# Editing a minibinder against a putative DnaT-like domain-containing protein

The target is a putative DnaT-like domain-containing protein from bacteria.

Target sequence: MRYNYSIKQIEVKRMALIVEDGSVVPNADSFQTLADARTTAANIGLTLPVDDTEAEVVLRQGYLNLLQRERSLQGSRISAVQTGIYPRSSVLNNCFPVDPDVIPNEVKLAQLYASDAINSGAETNNVNTGEKLSGFNVQGVYSETYQDGSRQSTNPSIQGVYNSLYPLTKAGYQASPCGGGGGLYRENMGYL

Starting binder sequence: SSDDAEAEAAFAYIERVFGRATESEQELVHRMLMSATNPRQMRRSIRLVRDMLRLSLALRAAQ

Co-folded model of the target and the binder:
Amino acid sequence: MRYNYSIKQIEVKRMALIVEDGSVVPNADSFQTLADARTTAANIGLTLPVDDTEAEVVLRQGYLNLLQRERSLQGSRISAVQTGIYPRSSVLNNCFPVDPDVIPNEVKLAQLYASDAINSGAETNNVNTGEKLSGFNVQGVYSETYQDGSRQSTNPSIQGVYNSLYPLTKAGYQASPCGGGGGLYRENMGYL
Amino acid sequence: SSDDAEAEAAFAYIERVFGRATESEQELVHRMLMSATNPRQMRRSIRLVRDMLRLSLALRAAQ
């Protein structure tokens, strides 16, 4: 396996998480610290590796895994050069504005559920479990279609990712009291 | 296996586009690949980085 030869030459070393705090932190790779992730995981019964280096890897992987769900999210990135799905502008969380320099707790929970799924060996690629991203739709440059608007997964942690993000999604907005295609919808989405 | 072939293709893509990535993205690629502790983690990291770069380059091209 050719990539094994190249990659096995790289020394494994511990790298502390670089936390995105809403300011578009350069090369960010987590929405939360390892300590906070461990506290939350213990409180809600999720599992991270005991080894700090391995836990940081799965948290980093969870951070990037959320990119698969970005097309379903309200609003837009603050910067084209940010590494993650947040921070974002023009987002309503159950009709309440989310400040463009804030990382919602829902996003941190979603990362942790994704990391728990990764740690358990679950398939976390965007597979056909009621939600499919076959690519991105970025202003018509790269366009693919969703197979189904239903978001249901057989993996509890993948369902946790969807449930945590739901109020931040376009579907969650449309289901909320401020959604449904009226004038309030236009004015809310018009805030930059 | 098909997992190995996908990871190899994804790594080739990463190599091909690396110079067009921002410094932050280049550092994150480095951190993802250097921190992996086993081949399964490495293959997953490679795919995630490929997807991040595809998205980032598409966003910048659409500006």

All structures here are computed, so every effect on binding is a prediction rather than a measurement.

## L48A

Binder Leu48, in helix 3, rests against the target's Gln61, Leu64 and Asn65. Is predicted binding impaired by L48A?

Yes, it is impaired, and the mutant cannot be placed on the target with confidence. Alanine probably leaves a gap where leucine covers the face of a target helix. The starting binder remains the working design.

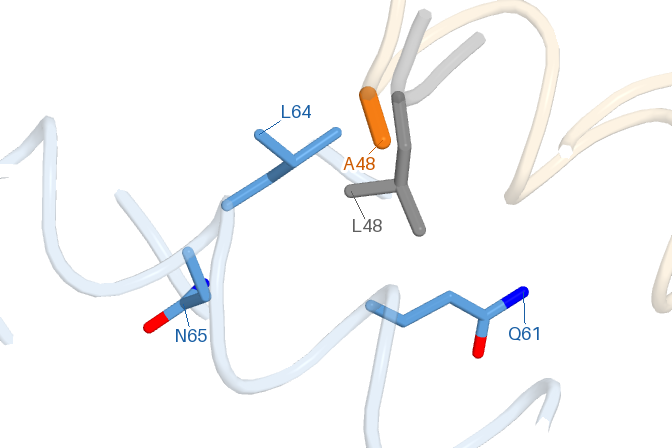
L48A beside target Gln61, Leu64 and Asn65, with the old side chain gray, the new one orange and target residues blue. Dashes in these pictures mark polar contacts in a single prediction; the text goes by what most predictions agree on, which may be fewer bonds.

## D4W

Binder Asp4, in helix 1, touches the target's Met1. Would D4W be considered an affinity-maturing change?

No, predicted affinity stays about flat. Tryptophan lies against target Ile7 instead. Elsewhere, binder Thr37 meets target Glu54, and binder Arg44 hydrogen-bonds to the backbone of target Ala122. These additions bring no clear benefit, and Asp4 stays.

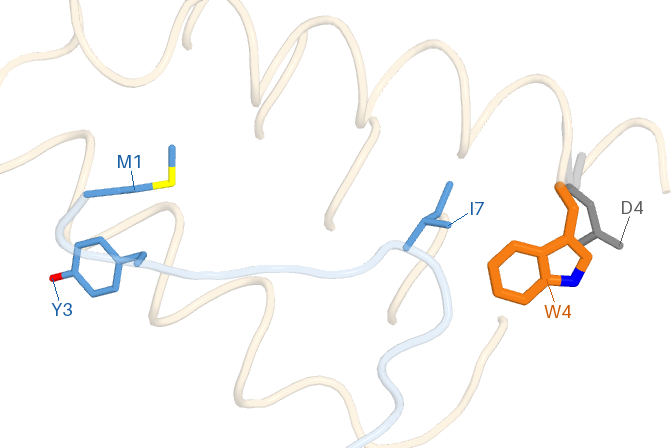
D4W with target Met1, Tyr3 and Ile7.

## S24K

Binder Ser24, in helix 2, nestles against target Asn27 and hydrogen-bonds to its backbone. In the computational model, does S24K tighten or loosen the complex?

It loosens the modelled complex greatly, leaving no reliable binding arrangement. Lysine is long and charged, and likely cannot reproduce serine's close approach to this target loop. The edit is dropped.

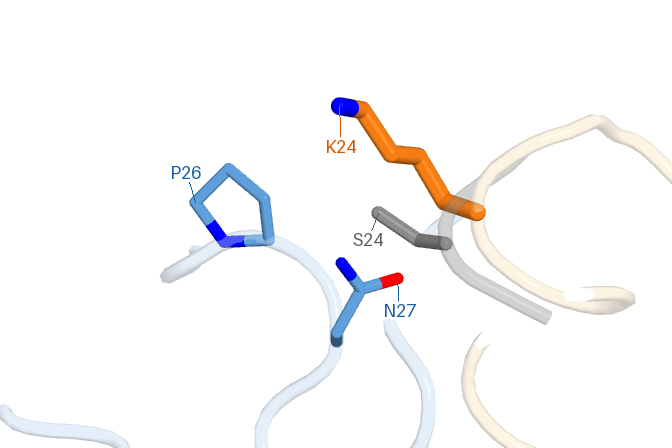
S24K with target Pro26 and Asn27.

## M32E

Binder Met32, in helix 2, lies across the target's Arg60, Gln61 and Leu64. How does M32E change affinity for the target?

It is predicted to lower it sharply, and the mutant's position on the target becomes uncertain. Although Arg60 offers an opposite charge, the site probably needs a nonpolar side chain against Leu64 and the carbon stems of its neighbours. Burying a carboxylate there would be costly. Met32 stays.

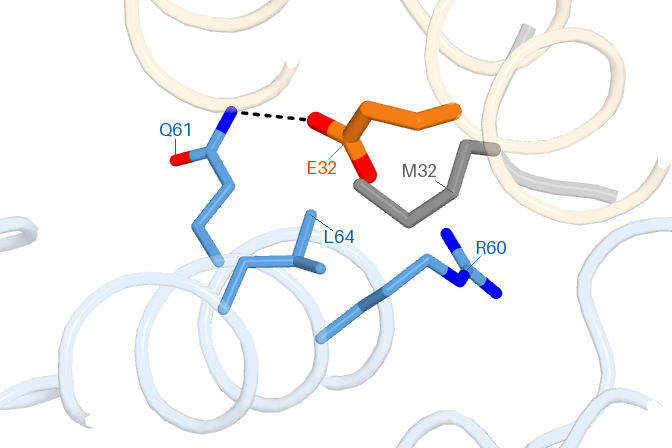
M32E with target Arg60, Gln61 and Leu64.

## S24M

Binder Ser24 still has its contact and backbone hydrogen bond with target Asn27. Does S24M make the binder–target association less stable?

Yes, the predicted association becomes less stable, though the loss is smaller than with lysine. Again, no dependable placement emerges. Since a neutral replacement also suffers, charge cannot be the whole explanation: the site seems to favor serine's small size, its hydroxyl, or both. Serine is retained.

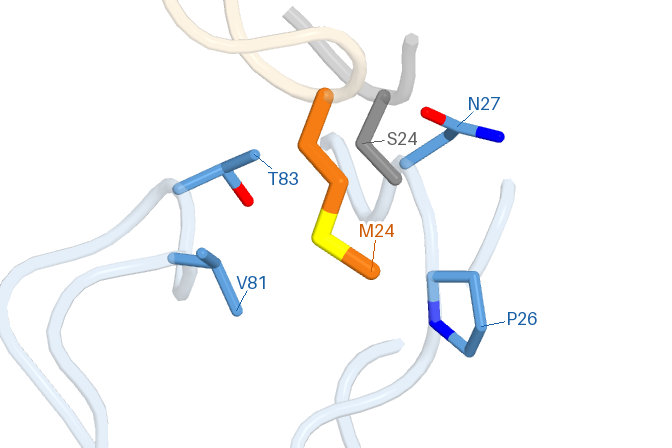
S24M with target Pro26, Asn27, Val81 and Thr83.

## R44Q

Binder Arg44, in helix 3, leans on the target's Gln61 and Ile118. Is R44Q harmful or helpful to the complex?

Helpful, according to the prediction. Glutamine hydrogen-bonds to the backbone of target Ile118, and the binder shifts. Binder Thr37 now touches target Thr53 and Glu54, while binder Arg40 hydrogen-bonds to the backbone of target Asn119. The shorter, neutral side chain may let this region seat more comfortably. R44Q enters the working design.

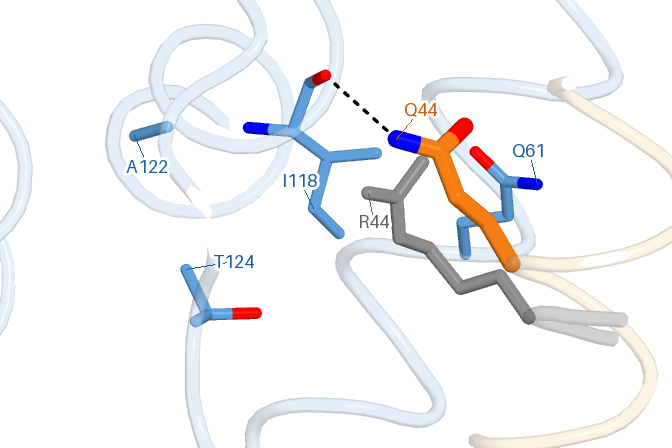
R44Q with target Gln61, Ile118, Ala122 and Thr124.

## L28W

In the R44Q working design, binder Leu28 in helix 2 contacts target Leu64. Is binding impaired by L28W?

Yes, predicted binding is impaired. Tryptophan reaches the target's Asp29, Tyr63, Leu64 and Thr83, but the binder moves. Binder Glu27 loses target Asn27, while binder Phe11 picks up target Tyr5. The large ring may gain its contacts at the expense of the surrounding fit, so Leu28 stays.

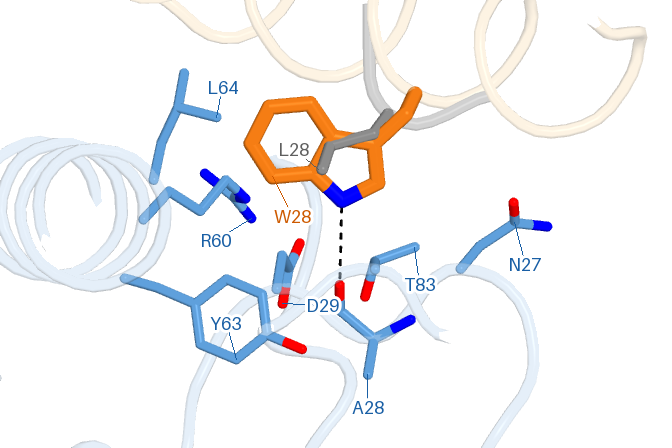
L28W with target Asn27, Ala28, Asp29, Arg60, Tyr63, Leu64 and Thr83.

## E27T

Binder Glu27, in helix 2, sits against target Asn27. Would E27T be considered an affinity-maturing change?

Yes, it is predicted to mature affinity. Threonine keeps the same partner while the binder repositions. Binder Phe11 gains target Tyr5, but binder Leu28 loses target Leu64 and binder Met42 loses target Ile7. These exchanges do not clearly explain the gain, although a compact, uncharged residue may suit the loop. The working design becomes R44Q+E27T.

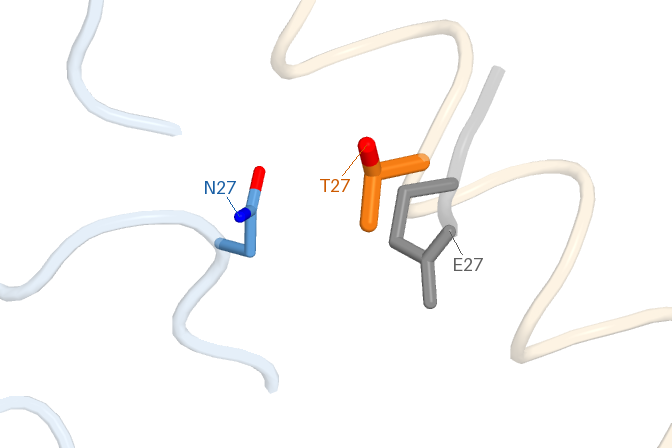
E27T with target Asn27.

## M32Y

Binder Met32 continues to cover target Arg60, Gln61 and Leu64. Does M32Y tighten or loosen the modelled complex?

It loosens the modelled complex. Tyrosine touches Arg60 and Leu64 and hydrogen-bonds to the Arg60 backbone, but no longer rests on Gln61. Binder Leu28 also gains target Thr83. Taken with the glutamate result, this suggests that methionine's flexible, nonpolar chain fills the site better than a charged group or a rigid ring. Methionine remains.

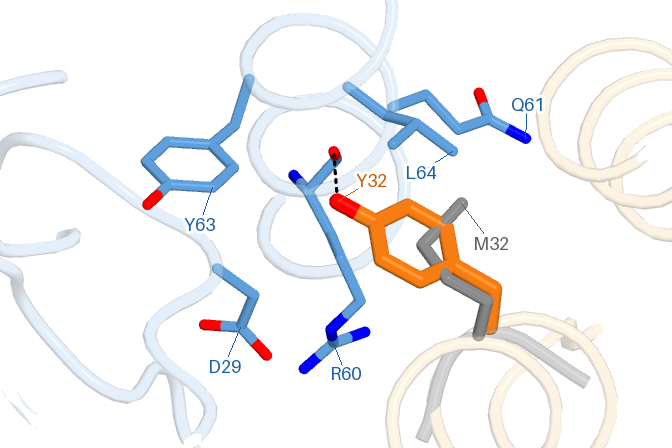
M32Y with target Asp29, Arg60, Gln61, Tyr63 and Leu64.

## E15Q

Binder Glu15, in helix 1, only grazes the target's Tyr3 and Tyr5. How does E15Q change affinity?

The model leaves it essentially unchanged. Glutamine brushes target Arg2, and binder Gln44 adds contact with target Ile118. Position 15 is probably too peripheral for its charge to matter much. The edit is not carried forward.

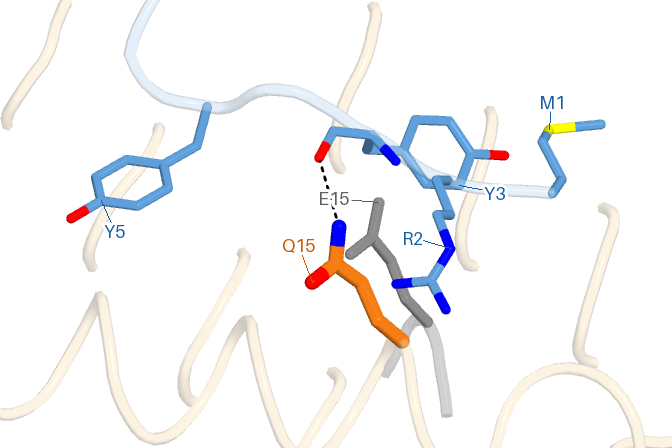
E15Q with target Met1, Arg2, Tyr3 and Tyr5.

## F18H

Binder Phe18, in helix 1, contacts target Met1. Does F18H make the association less stable?

No, predicted stability is about the same. Histidine keeps the Met1 contact, and binder Ser24 gains a hydrogen bond to target Asn27. Either ring seems adequate beside the tip of the target chain, and the working design keeps phenylalanine.

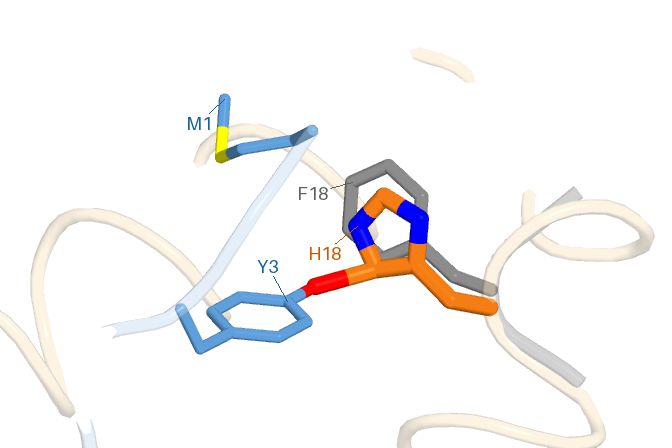
F18H with target Met1 and Tyr3.

## Q41I

Binder Gln41, in helix 3, rests on target Val57 and hydrogen-bonds to the backbone of target Glu54. Its own backbone bonds to target Gln61. Is Q41I harmful or helpful to the complex?

Very harmful, by prediction. Isoleucine touches Gln61 and preserves the backbone bond to it, but gives up Glu54 and Val57. As the binder shifts, its Ser35, Thr37 and Gln44 lose links to target Met15, Thr53 and Ile118, respectively. Gains between binder Thr22 and target Val81, and between binder Ser24 and target Asn27, do not compensate. Glutamine's reach and amide probably help position helix 3, and it is retained.

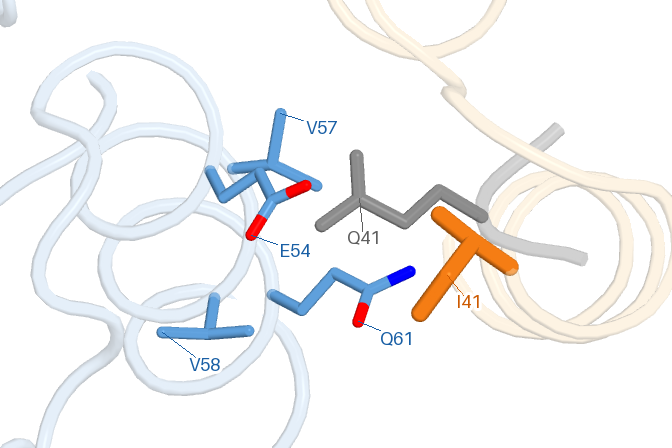
Q41I with target Glu54, Val57, Val58 and Gln61.

## L59R

Binder Leu59, near the end of helix 3, has no consistent target partner in the working design. Is binding impaired by L59R?

Not at all; predicted binding is greatly enhanced. Arginine forms a salt bridge with target Glu70 and lies against target Arg77, despite their like charges. Binder Ser24 and Asp51 gain hydrogen bonds to target Asn27 and Gln68, respectively. Binder Leu28 gains target Thr83, while binder Thr37 loses target Thr53. The salt bridge plausibly secures the end of the helix. The working design becomes R44Q+E27T+L59R.

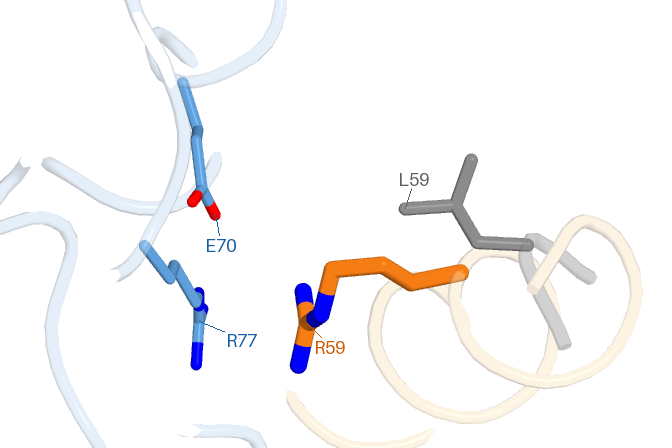
L59R with target Glu70 and Arg77.

## L33M

Binder Leu33, in helix 2, touches target Ile7. Would L33M be considered an affinity-maturing change?

No, computed affinity stays roughly level. Methionine finds no lasting partner, the binder shifts, and binder Met42 loses target Tyr3. These contacts near the start of the target chain apparently contribute little. Leu33 stays.

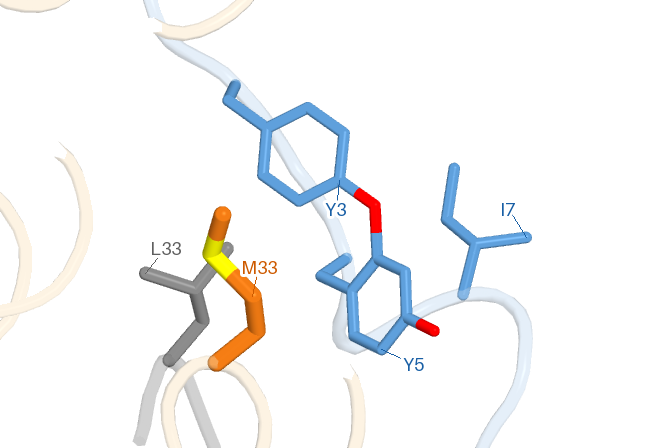
L33M with target Tyr3, Tyr5 and Ile7.

## E8Y

Binder Glu8, in helix 1, makes no persistent target contact in the working design. In the model, does E8Y tighten or loosen the complex?

Neither; the modelled complex is about as tight as before. The binder moves, but tyrosine also finds no regular partner, which likely explains the flat result. The edit is left out.

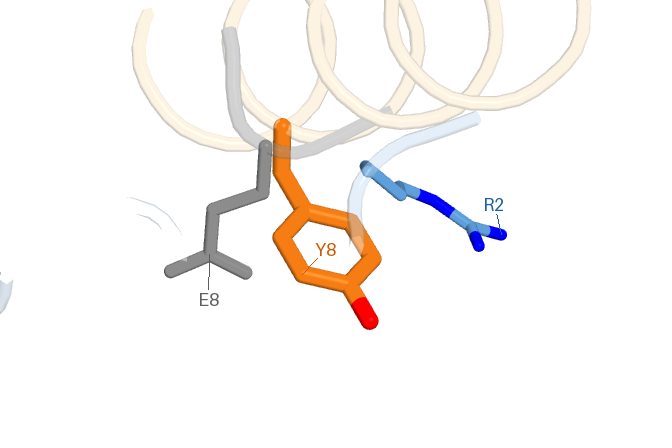
E8Y with target Arg2.

## The final design

The best design overall carries E27T+R44Q+L59R. It is predicted to bind far better than the starting binder, with a confidently modelled interface.

Final binder sequence: SSDDAEAEAAFAYIERVFGRATESEQTLVHRMLMSATNPRQMRQSIRLVRDMLRLSLARRAAQ

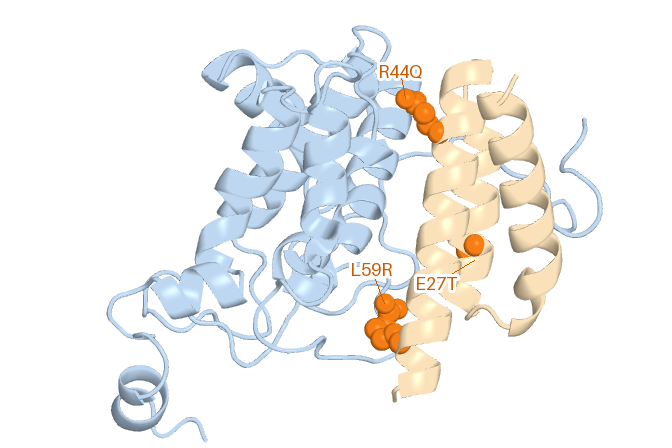
The final complex, with the target pale blue, the binder pale orange and side chains that differ from the start shown as orange spheres.

## What this target wants from a binder

The predictions favor an interface carried by binder helices 2 and 3. Around target Gln61 and Leu64, they favor moderately sized nonpolar side chains: binder Leu28, Met32 and Leu48. Beside target Asn27, they favor small polar residues, binder Ser24 and Thr27. Glutamine suits binder position 41, against target Val57, and position 44, where it bonds to the backbone of target Ile118. A long, positive side chain at binder position 59 can pair with target Glu70.

The changes to avoid, on these predictions, are a long side chain at binder position 24, a bulky ring at 28 or 32, a negative charge at 32, isoleucine at 41 and truncation at 48. The edits tried at binder positions 4, 8, 15, 18 and 33, facing the start of the target chain, make little predicted difference.